# Editing a minibinder against an N-acetyltransferase family protein

Target, an N-acetyltransferase family protein from the Terrabacteria group: MTNDIEQVLILPATLADWPDIERVYRQGIRTGEATFELESDVPDGVTWFGGKLPGLVFKGVGENGRFLGWVALSPVSRRRAYAGVAEVSVYVETAVRHQGIGQQLLTHIITASENANIWTLQASIFPENIASLRLHLKQGFRIVGIRYKLAQLHGIWRNVLLLERRSHIIY

Starting minibinder, 81 residues: SAAARAAYQKIFRGFLDLLEEEGLSPENAESLFEILRNFDNPDPEQIRRGIKALRRIIASSSDPDNVREARALLAKLESKQ

This is the structural model for those sequences.
């Protein structure tokens, strides 16, 4: 008897994956602990992929082909000096959280980012999202600071942790 | 502020759990310092666990800047016991 959910294959994601990406993203939005974005603000797949760094969207799939989660990089600035700085987002299917899938996705995007000459990854995490905080800290992110009452979610001011990982390879 | 203090309370508790599970790294030492620079109201258990973590950094780090910062923060926490 094997646990197929614990074995994850990480593959590039394409527009064809949008239905699964969107579904898992909406699960994250509904937690109220992942993002300031509202379900009503979720764009279509072409627009969503257009906001990501090319070739830097990945999906995790189980041995039976089940979509388990995704990870993606977005630029942080259009300024050329910041071309190697990206924001990372990682989302895992609610039913299979806490089984190491987020760690595998984040490990993969870290390697892919360095191969793409991205020297700094940033993450913005609600302090209440302890699971995401632990995931990023385990992967070598450090806490840069807390942004006090940065914005509102459903009329409530939220603090945000800024985390950052500086590549040890790109100098 | 009270909101920032409450947020750091949760962060520090979760972070101490992580350190005890995974051990120290240069990144975890830097994160510990950031938390302790900005957090002025740890409970007695957090003080005890923070002191233990800082002493381990002092004993094991080869980075003199990390040792110096860990010693300063250790003195701060010991004054709160």
């Amino acid at each position: 008897m094997t646990n197929d959910i614990e074995q994850v294959l990480i593959l590039p994601a394409t527009l064809a994956d949008w239905p699964d990406i969107e579904r898992v993203y909406r699960q994250g939005i509904r937690t109220g602990e992942a993002t300031f974005e509202l379900e009503s603000d979720v764009p279509d797949g072409v627009t969503w992929f257009g906001g990501k760094l090319p070739g830097l969207v990945f999906k995790g799939v189980g041995e039976n082909g089940r979509f388990l989660g995704w990870v993606a990089l977005s630029p942080v600035s259009r300024r050329r000096a910041y071309a190697g700085v990206a924001e990372v987002s990682v989302y895992v299917e609610t039913a299979v959280r806490h089984q190491g899938i987020g760690q595998q996705l984040l490990t993969h995007i870290i390697t892919a980012s360095e191969n793409a000459n991205i020297w700094t990854l940033q993450a913005s995490i609600f302090p209440e999202n302890i699971a995401s905080l632990r995931l990023h800290l385990k992967q070598g992110f450090r806490i840069v600071g807390i942004r006090y009452k940065l914005a509102q979610l459903h009329g409530i001011w939220r603090n945000v942790l800024l985390l950052e990982r500086r590549s040890h390879i790109i100098y | 502020s009270a909101a920032a203090r409450a947020a750091y309370q949760k962060i520090f508790r979760g972070f101490l759990d992580l350190l005890e599970e995974e051990g120290l790294s240069p990144e975890n030492a830097e994160s510990l310092f950031e938390i302790l620079r900005n957090f002025d109201n740890p409970d007695p258990e957090q003080i005890r666990r923070g002191i233990k973590a800082l002493r381990r950094i002092i004993a094991s780090s080869s980075d003199p800047d990390n040792v110096r910062e860990a010693r300063a923060l250790l003195a701060k926490l010991e004054s709160k016991q």

The site combined a target helix (Ile130 to Lys138), a strand (Arg142 to Ile146), and nearby residues including Pro127, Tyr148, Asn159 and Leu161. The binder's first helix ran from Tyr148 past Pro127 to the target helix, while its second lay against the strand. All structures and binding changes described here were predicted by a computational model, not observed in experiments.

1. The first variant combined A3S and I11V in the binder's first helix, where Ala3 grazed target Asn159 and Ile11 rested on target Pro127 and Leu161. Predicted binding was improved, and this became the current lead. Ser3 hydrogen-bonded to Asn159 and met target Tyr148, while Val11 kept the old contacts and added target Leu133. The new hydroxyl plausibly anchored the start of the helix, although either edit could have contributed.

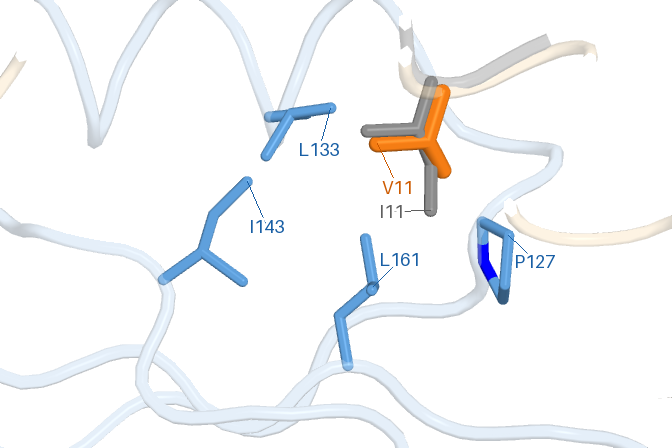
I11V near target Pro127, Leu133 and Leu161, with the old side chain gray, the new one orange and target residues blue. Here and below, any dashes link polar atoms that lie close in one sampled model; the text goes by what most predictions agree on, which may be fewer bonds.

2. V11M changed the binder valine facing target Pro127, Leu133 and Leu161, and I35V shortened a second-helix residue resting on target Ile143. The pair was predicted to impair binding and was dropped. Met11 also reached target Ile130, but Val35 only brushed Ile143, and binder Ser3 lost its hydrogen bonds to target Asn159. The longer methionine may have displaced the helix, or the shorter valine may have loosened the packing.

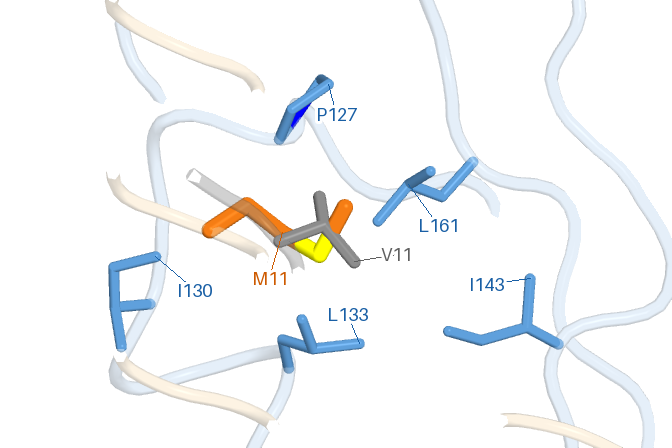
V11M with target Pro127, Ile130, Leu133 and Leu161.

3. E21W and E34Y replaced binder glutamates with aromatic residues. Glu21 had formed a salt bridge with target Arg134, and Glu34 had lain along target Ile143, Val144 and Gly145. Predicted binding was greatly reduced, so the current lead stood. The variant could not be placed reliably on the target, leaving no contacts to explain the result.

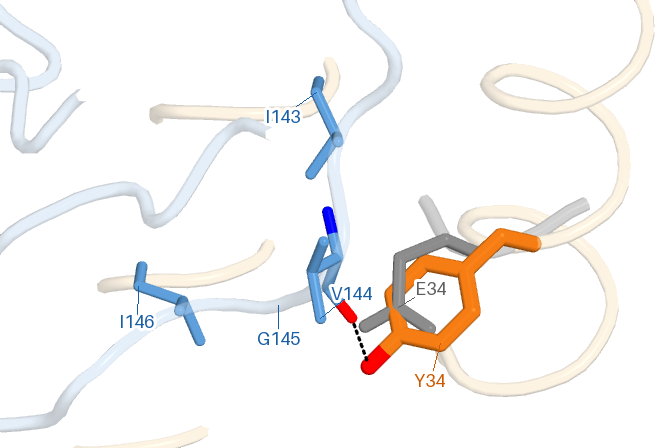
E34Y beside the target strand from Ile143 to Ile146.

4. Next came A7S and L18F. Binder Ala7 had touched target Pro127, and Leu18 had sat against target Arg134, Leu137 and Lys138. These edits were predicted to improve binding greatly, and both were carried forward. Ser7 added a hydrogen bond to target Asn159 and contact with target Ile146, while Phe18 kept the leucine's partners. The added hydrogen bond, a ring covering Leu137 more fully, or both could explain the gain.

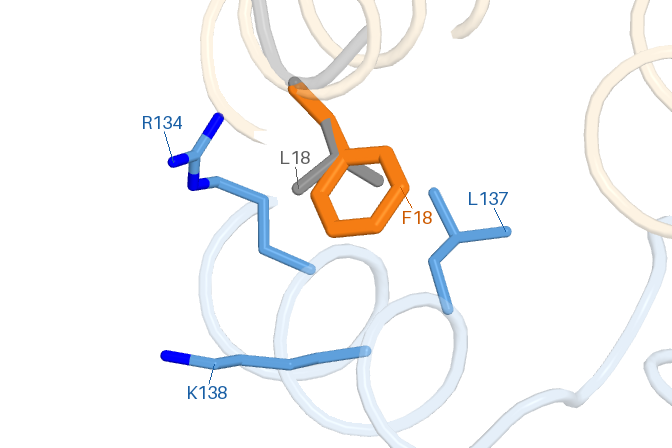
L18F with target Arg134, Leu137 and Lys138.

5. F18E replaced that ring on the target helix, and S31F replaced a binder serine that touched target Ile143 and hydrogen-bonded to its backbone. The variant was discarded, with predicted binding sharply reduced. No dependable bound arrangement emerged. On chemical grounds, a charge might have sat poorly against target Leu137, and phenylalanine lacked the serine's small size and hydroxyl.

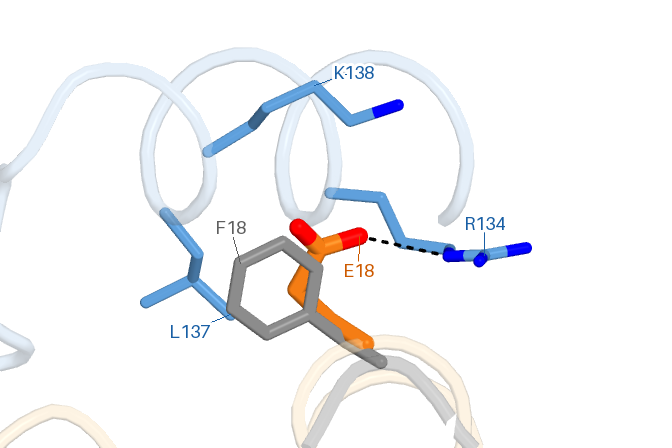
F18E with target Arg134, Leu137 and Lys138.

6. F15L was made alone, at a first-helix position that leaned on target Leu137. Predicted binding was improved, and Leu15 joined the current lead. It made only glancing contact with target Leu137 and Ile143, and some packing elsewhere disappeared, so the contacts did not explain the gain. Perhaps the smaller side chain relieved crowding.

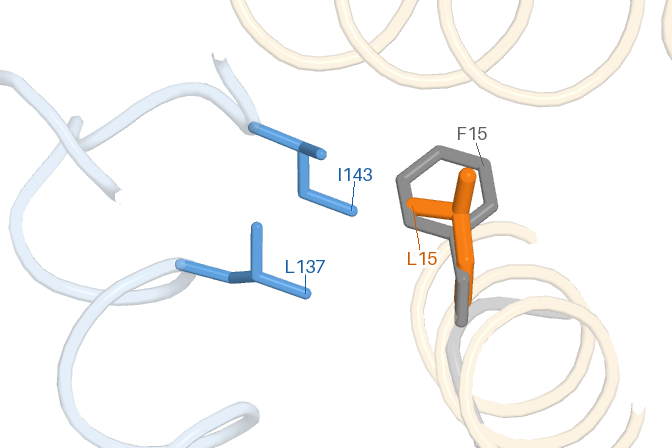
F15L near target Leu137 and Ile143.

7. F18W enlarged the binder ring that now lay on target Leu137 and Lys138. This single edit was predicted to impair binding severely, and Phe18 stayed. Trp18 touched the same residues, but the salt bridge between binder Glu22 and target Lys138 was lost. The indole was probably too bulky to fit without disturbing its neighbors.

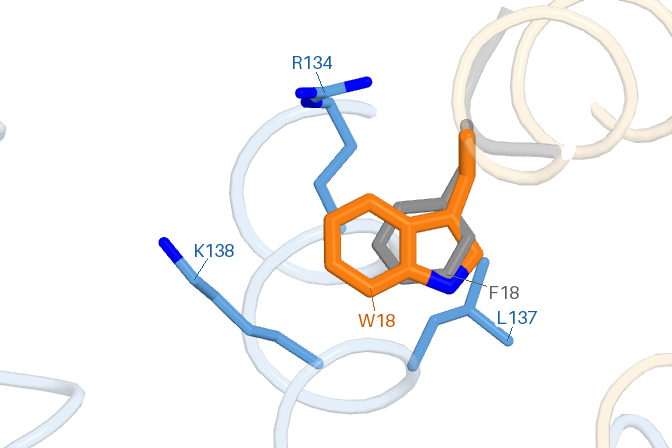
F18W with target Arg134, Leu137 and Lys138.

8. V11I restored the binder's original residue facing target Pro127 and Leu161, while E34R reversed the charge beside target Val144. Predicted binding was reduced, and neither edit was kept. Ile11 added contact with target Ile146, and Arg34 hydrogen-bonded to the Val144 backbone but came close to target Arg142. Repulsion between the arginines may have outweighed the new contacts, though the isoleucine could also have been a cost.

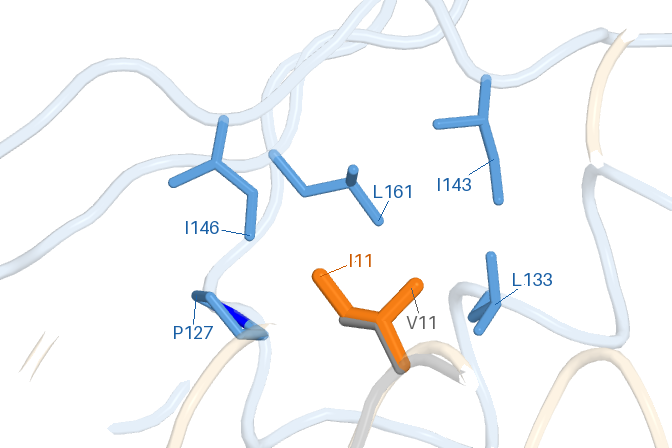
V11I with target Pro127, Ile146 and Leu161.

9. S1F altered the binder's first residue, which touched and hydrogen-bonded to target Tyr148, and E21W replaced the partner of target Arg134. Together they were predicted to impair binding greatly and were set aside. Phe1 lay against target Lys149 instead, Trp21 touched Arg134 without a salt bridge, and binder Ser3 lost a hydrogen bond to target Asn159. Aromatic packing apparently failed to compensate for the polar interactions.

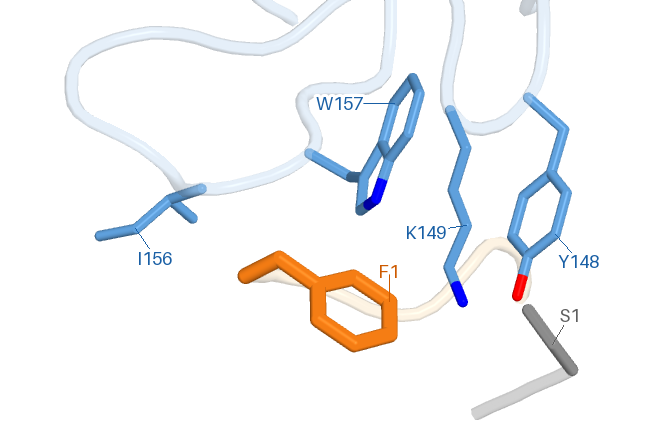
S1F near target Tyr148 and Lys149, with the old binder laid onto the new pose.

10. G14I added a side chain where binder Gly14 skimmed target Ile130 and Arg134, and F18W enlarged the ring on target Leu137 and Lys138. Predicted binding was strongly reduced, leaving the current lead in place. Ile14 met Ile130, but Trp18 retained only Leu137, and hydrogen bonds from binder Ser1 and Ser3 were lost. Since F18W had been costly alone, it may have accounted for the loss, and the effect of G14I remained unclear.

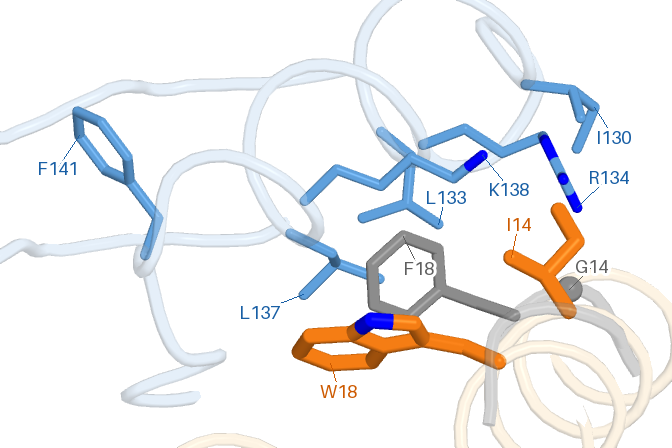
F18W and G14I with target Ile130, Arg134, Leu137 and Lys138.

11. A4L and E34Q edited both binder helices, at an alanine touching target Tyr148 and a glutamate touching target Val144. The variant was predicted to improve binding and became the current lead. Leu4 spanned target Ile146 and Tyr148, and Gln34 gained a hydrogen bond to the Val144 backbone, although binder Ser1 lost its bond to Tyr148. Broader nonpolar contact may have helped, as may a neutral amide that reached the backbone without repelling target Arg142.

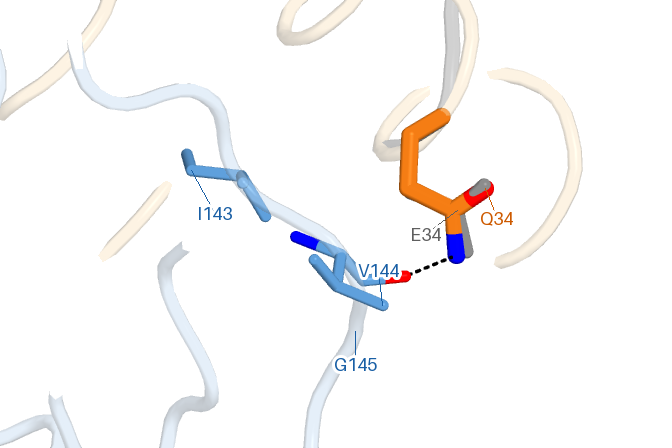
E34Q with target Ile143, Val144 and Gly145.

12. S7F replaced the binder serine that touched target Pro127 and Ile146 and hydrogen-bonded to Asn159, while E21D shortened the acid paired with target Arg134. Predicted binding was greatly reduced, and both edits were rejected. Asp21 kept the salt bridge. Phe7 touched more of the target, but the hydrogen bonds to Asn159 from binder positions 3 and 7 vanished, suggesting that the ring disrupted this polar anchor.

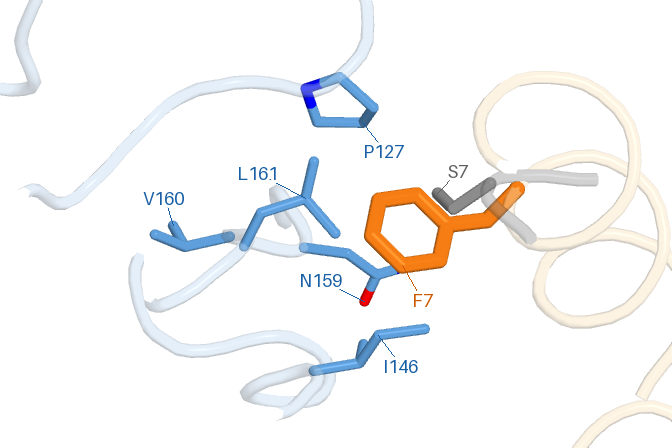
S7F with target Pro127, Ile146, Asn159 and Leu161.

13. D17N and E30I neutralized binder acids that made only marginal contact with target Arg134 and Arg142, respectively. They were predicted to impair binding severely and were not retained. The modelled complex was too uncertain for its contacts to be read. One possibility was that these acids attracted the arginines even without close contact, since charge acts over a distance.

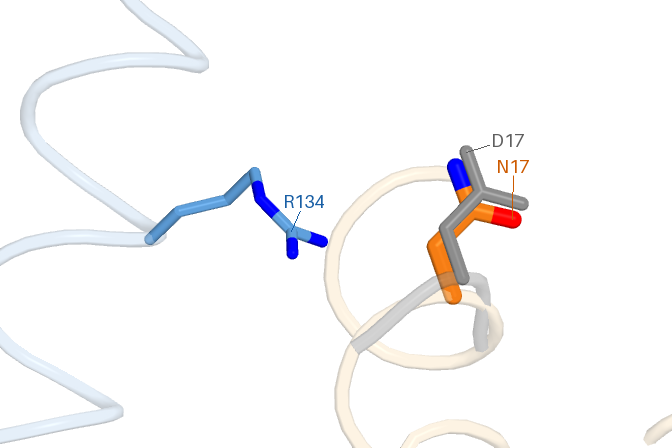
D17N near target Arg134, with the variant laid onto the earlier design's pose.

14. F18V shrank the binder residue on target Leu137 and Lys138, and S31M replaced the serine bonded to the backbone of target Ile143. The current lead held, as predicted binding was much reduced. Val18 still reached the target helix and Met31 still touched Ile143, but the backbone hydrogen bond was gone, as was one between binder Glu27 and target His168. Those losses, or the missing ring, could have been responsible.

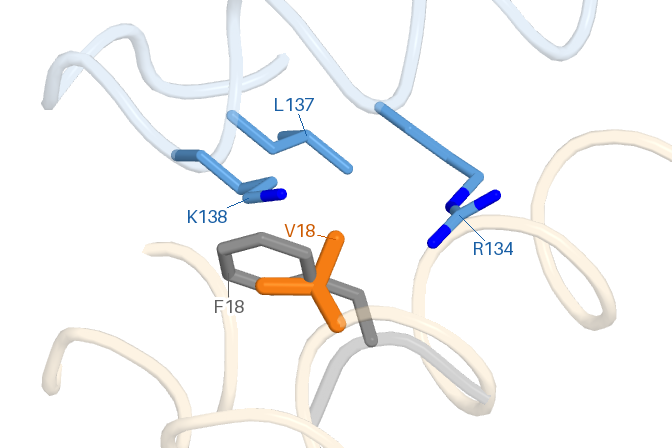
F18V with target Arg134, Leu137 and Lys138.

15. F18L and S31W revisited the same binder positions, facing target Leu137 and Lys138 and target Ile143, respectively. Predicted binding was greatly reduced, and the variant was dropped. Leu18 shifted to target Ile130, Leu133 and Arg134, while Trp31 kept the backbone hydrogen bond and spread along the strand. Binder Val11 lost target Pro127 and Ile146. Keeping that bond was thus insufficient, perhaps because the bulky indole shifted the binder or leucine filled position 18 less well.

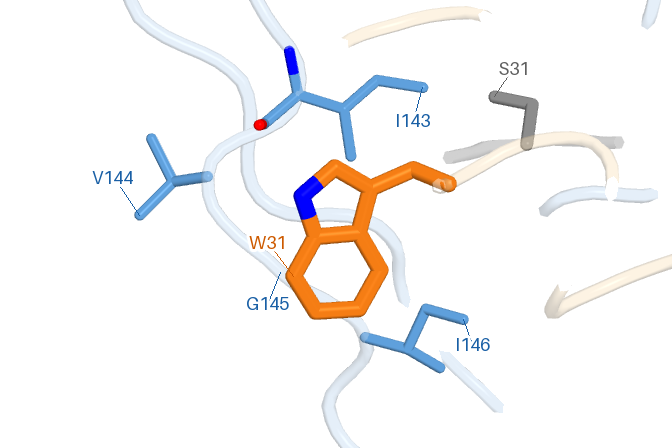
S31W along target Ile143 to Ile146, with the old binder laid onto the new pose.

16. L15F restored a ring where binder Leu15 lightly touched target Leu133, Leu137 and Ile143. It came with E27S, at a second-helix glutamate that lay on target Gly140 and hydrogen-bonded to target His168. The pair was predicted to impair binding greatly and was discarded. Phe15 settled on Leu137, while Ser27 lost the bond and scarcely reached the target. This agreed with the earlier preference for Leu15, and the shortened residue 27 probably added to the loss.

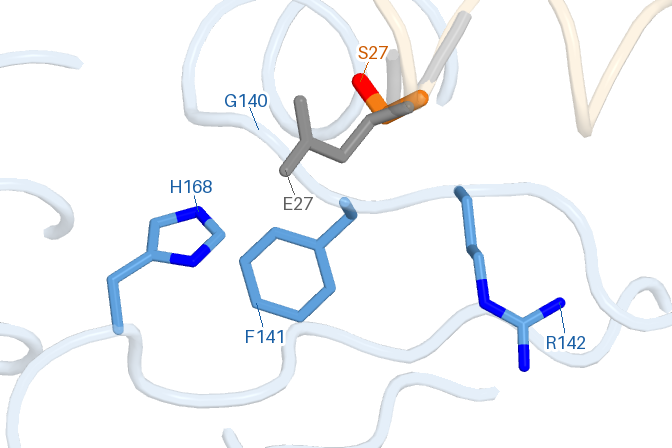
E27S with target Gly140, Phe141, Arg142 and His168.

The best design overall was variant 11, carrying A3S, A4L, A7S, I11V, F15L, L18F and E34Q. Its predicted binding was greatly improved over the start, and its interface was modelled with confidence.

Final sequence: SASLRASYQKVFRGLLDFLEEEGLSPENAESLFQILRNFDNPDPEQIRRGIKALRRIIASSSDPDNVREARALLAKLESKQ

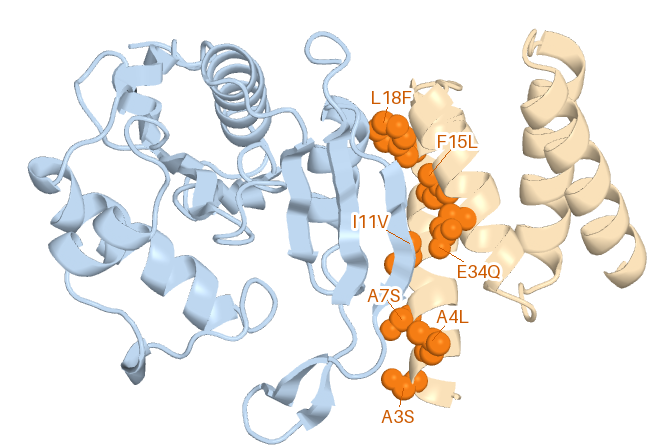
The final complex, with the target pale blue, the binder pale orange and side chains that differ from the start as orange spheres.

For this target, the predictions favored small hydroxyl side chains at binder positions 3 and 7, hydrogen-bonded to target Asn159. Alongside them, they favored moderate nonpolar residues: Leu4 on target Ile146 and Tyr148, Val11 on target Pro127, Ile146 and Leu161, a lightly touching Leu15, and Phe18 on target Leu137 and Lys138. In the second helix, they favored Ser31 and Gln34 bonded to the target strand's backbone, with Ile35 against target Ile143. Binder Glu21, Glu22 and Glu27 completed the interface by pairing with target Arg134, Lys138 and His168.

The predictions disfavored phenylalanine at binder position 15 and tryptophan at 18, the only preferences isolated by single edits. The paired edits argued more tentatively against bulky residues at 1, 7, 21 and 31, against arginine or tyrosine at 34, and against removing acids near the target's arginines. Overall, they favored side chains sized to preserve the polar contacts over larger ones that simply touched more of the target.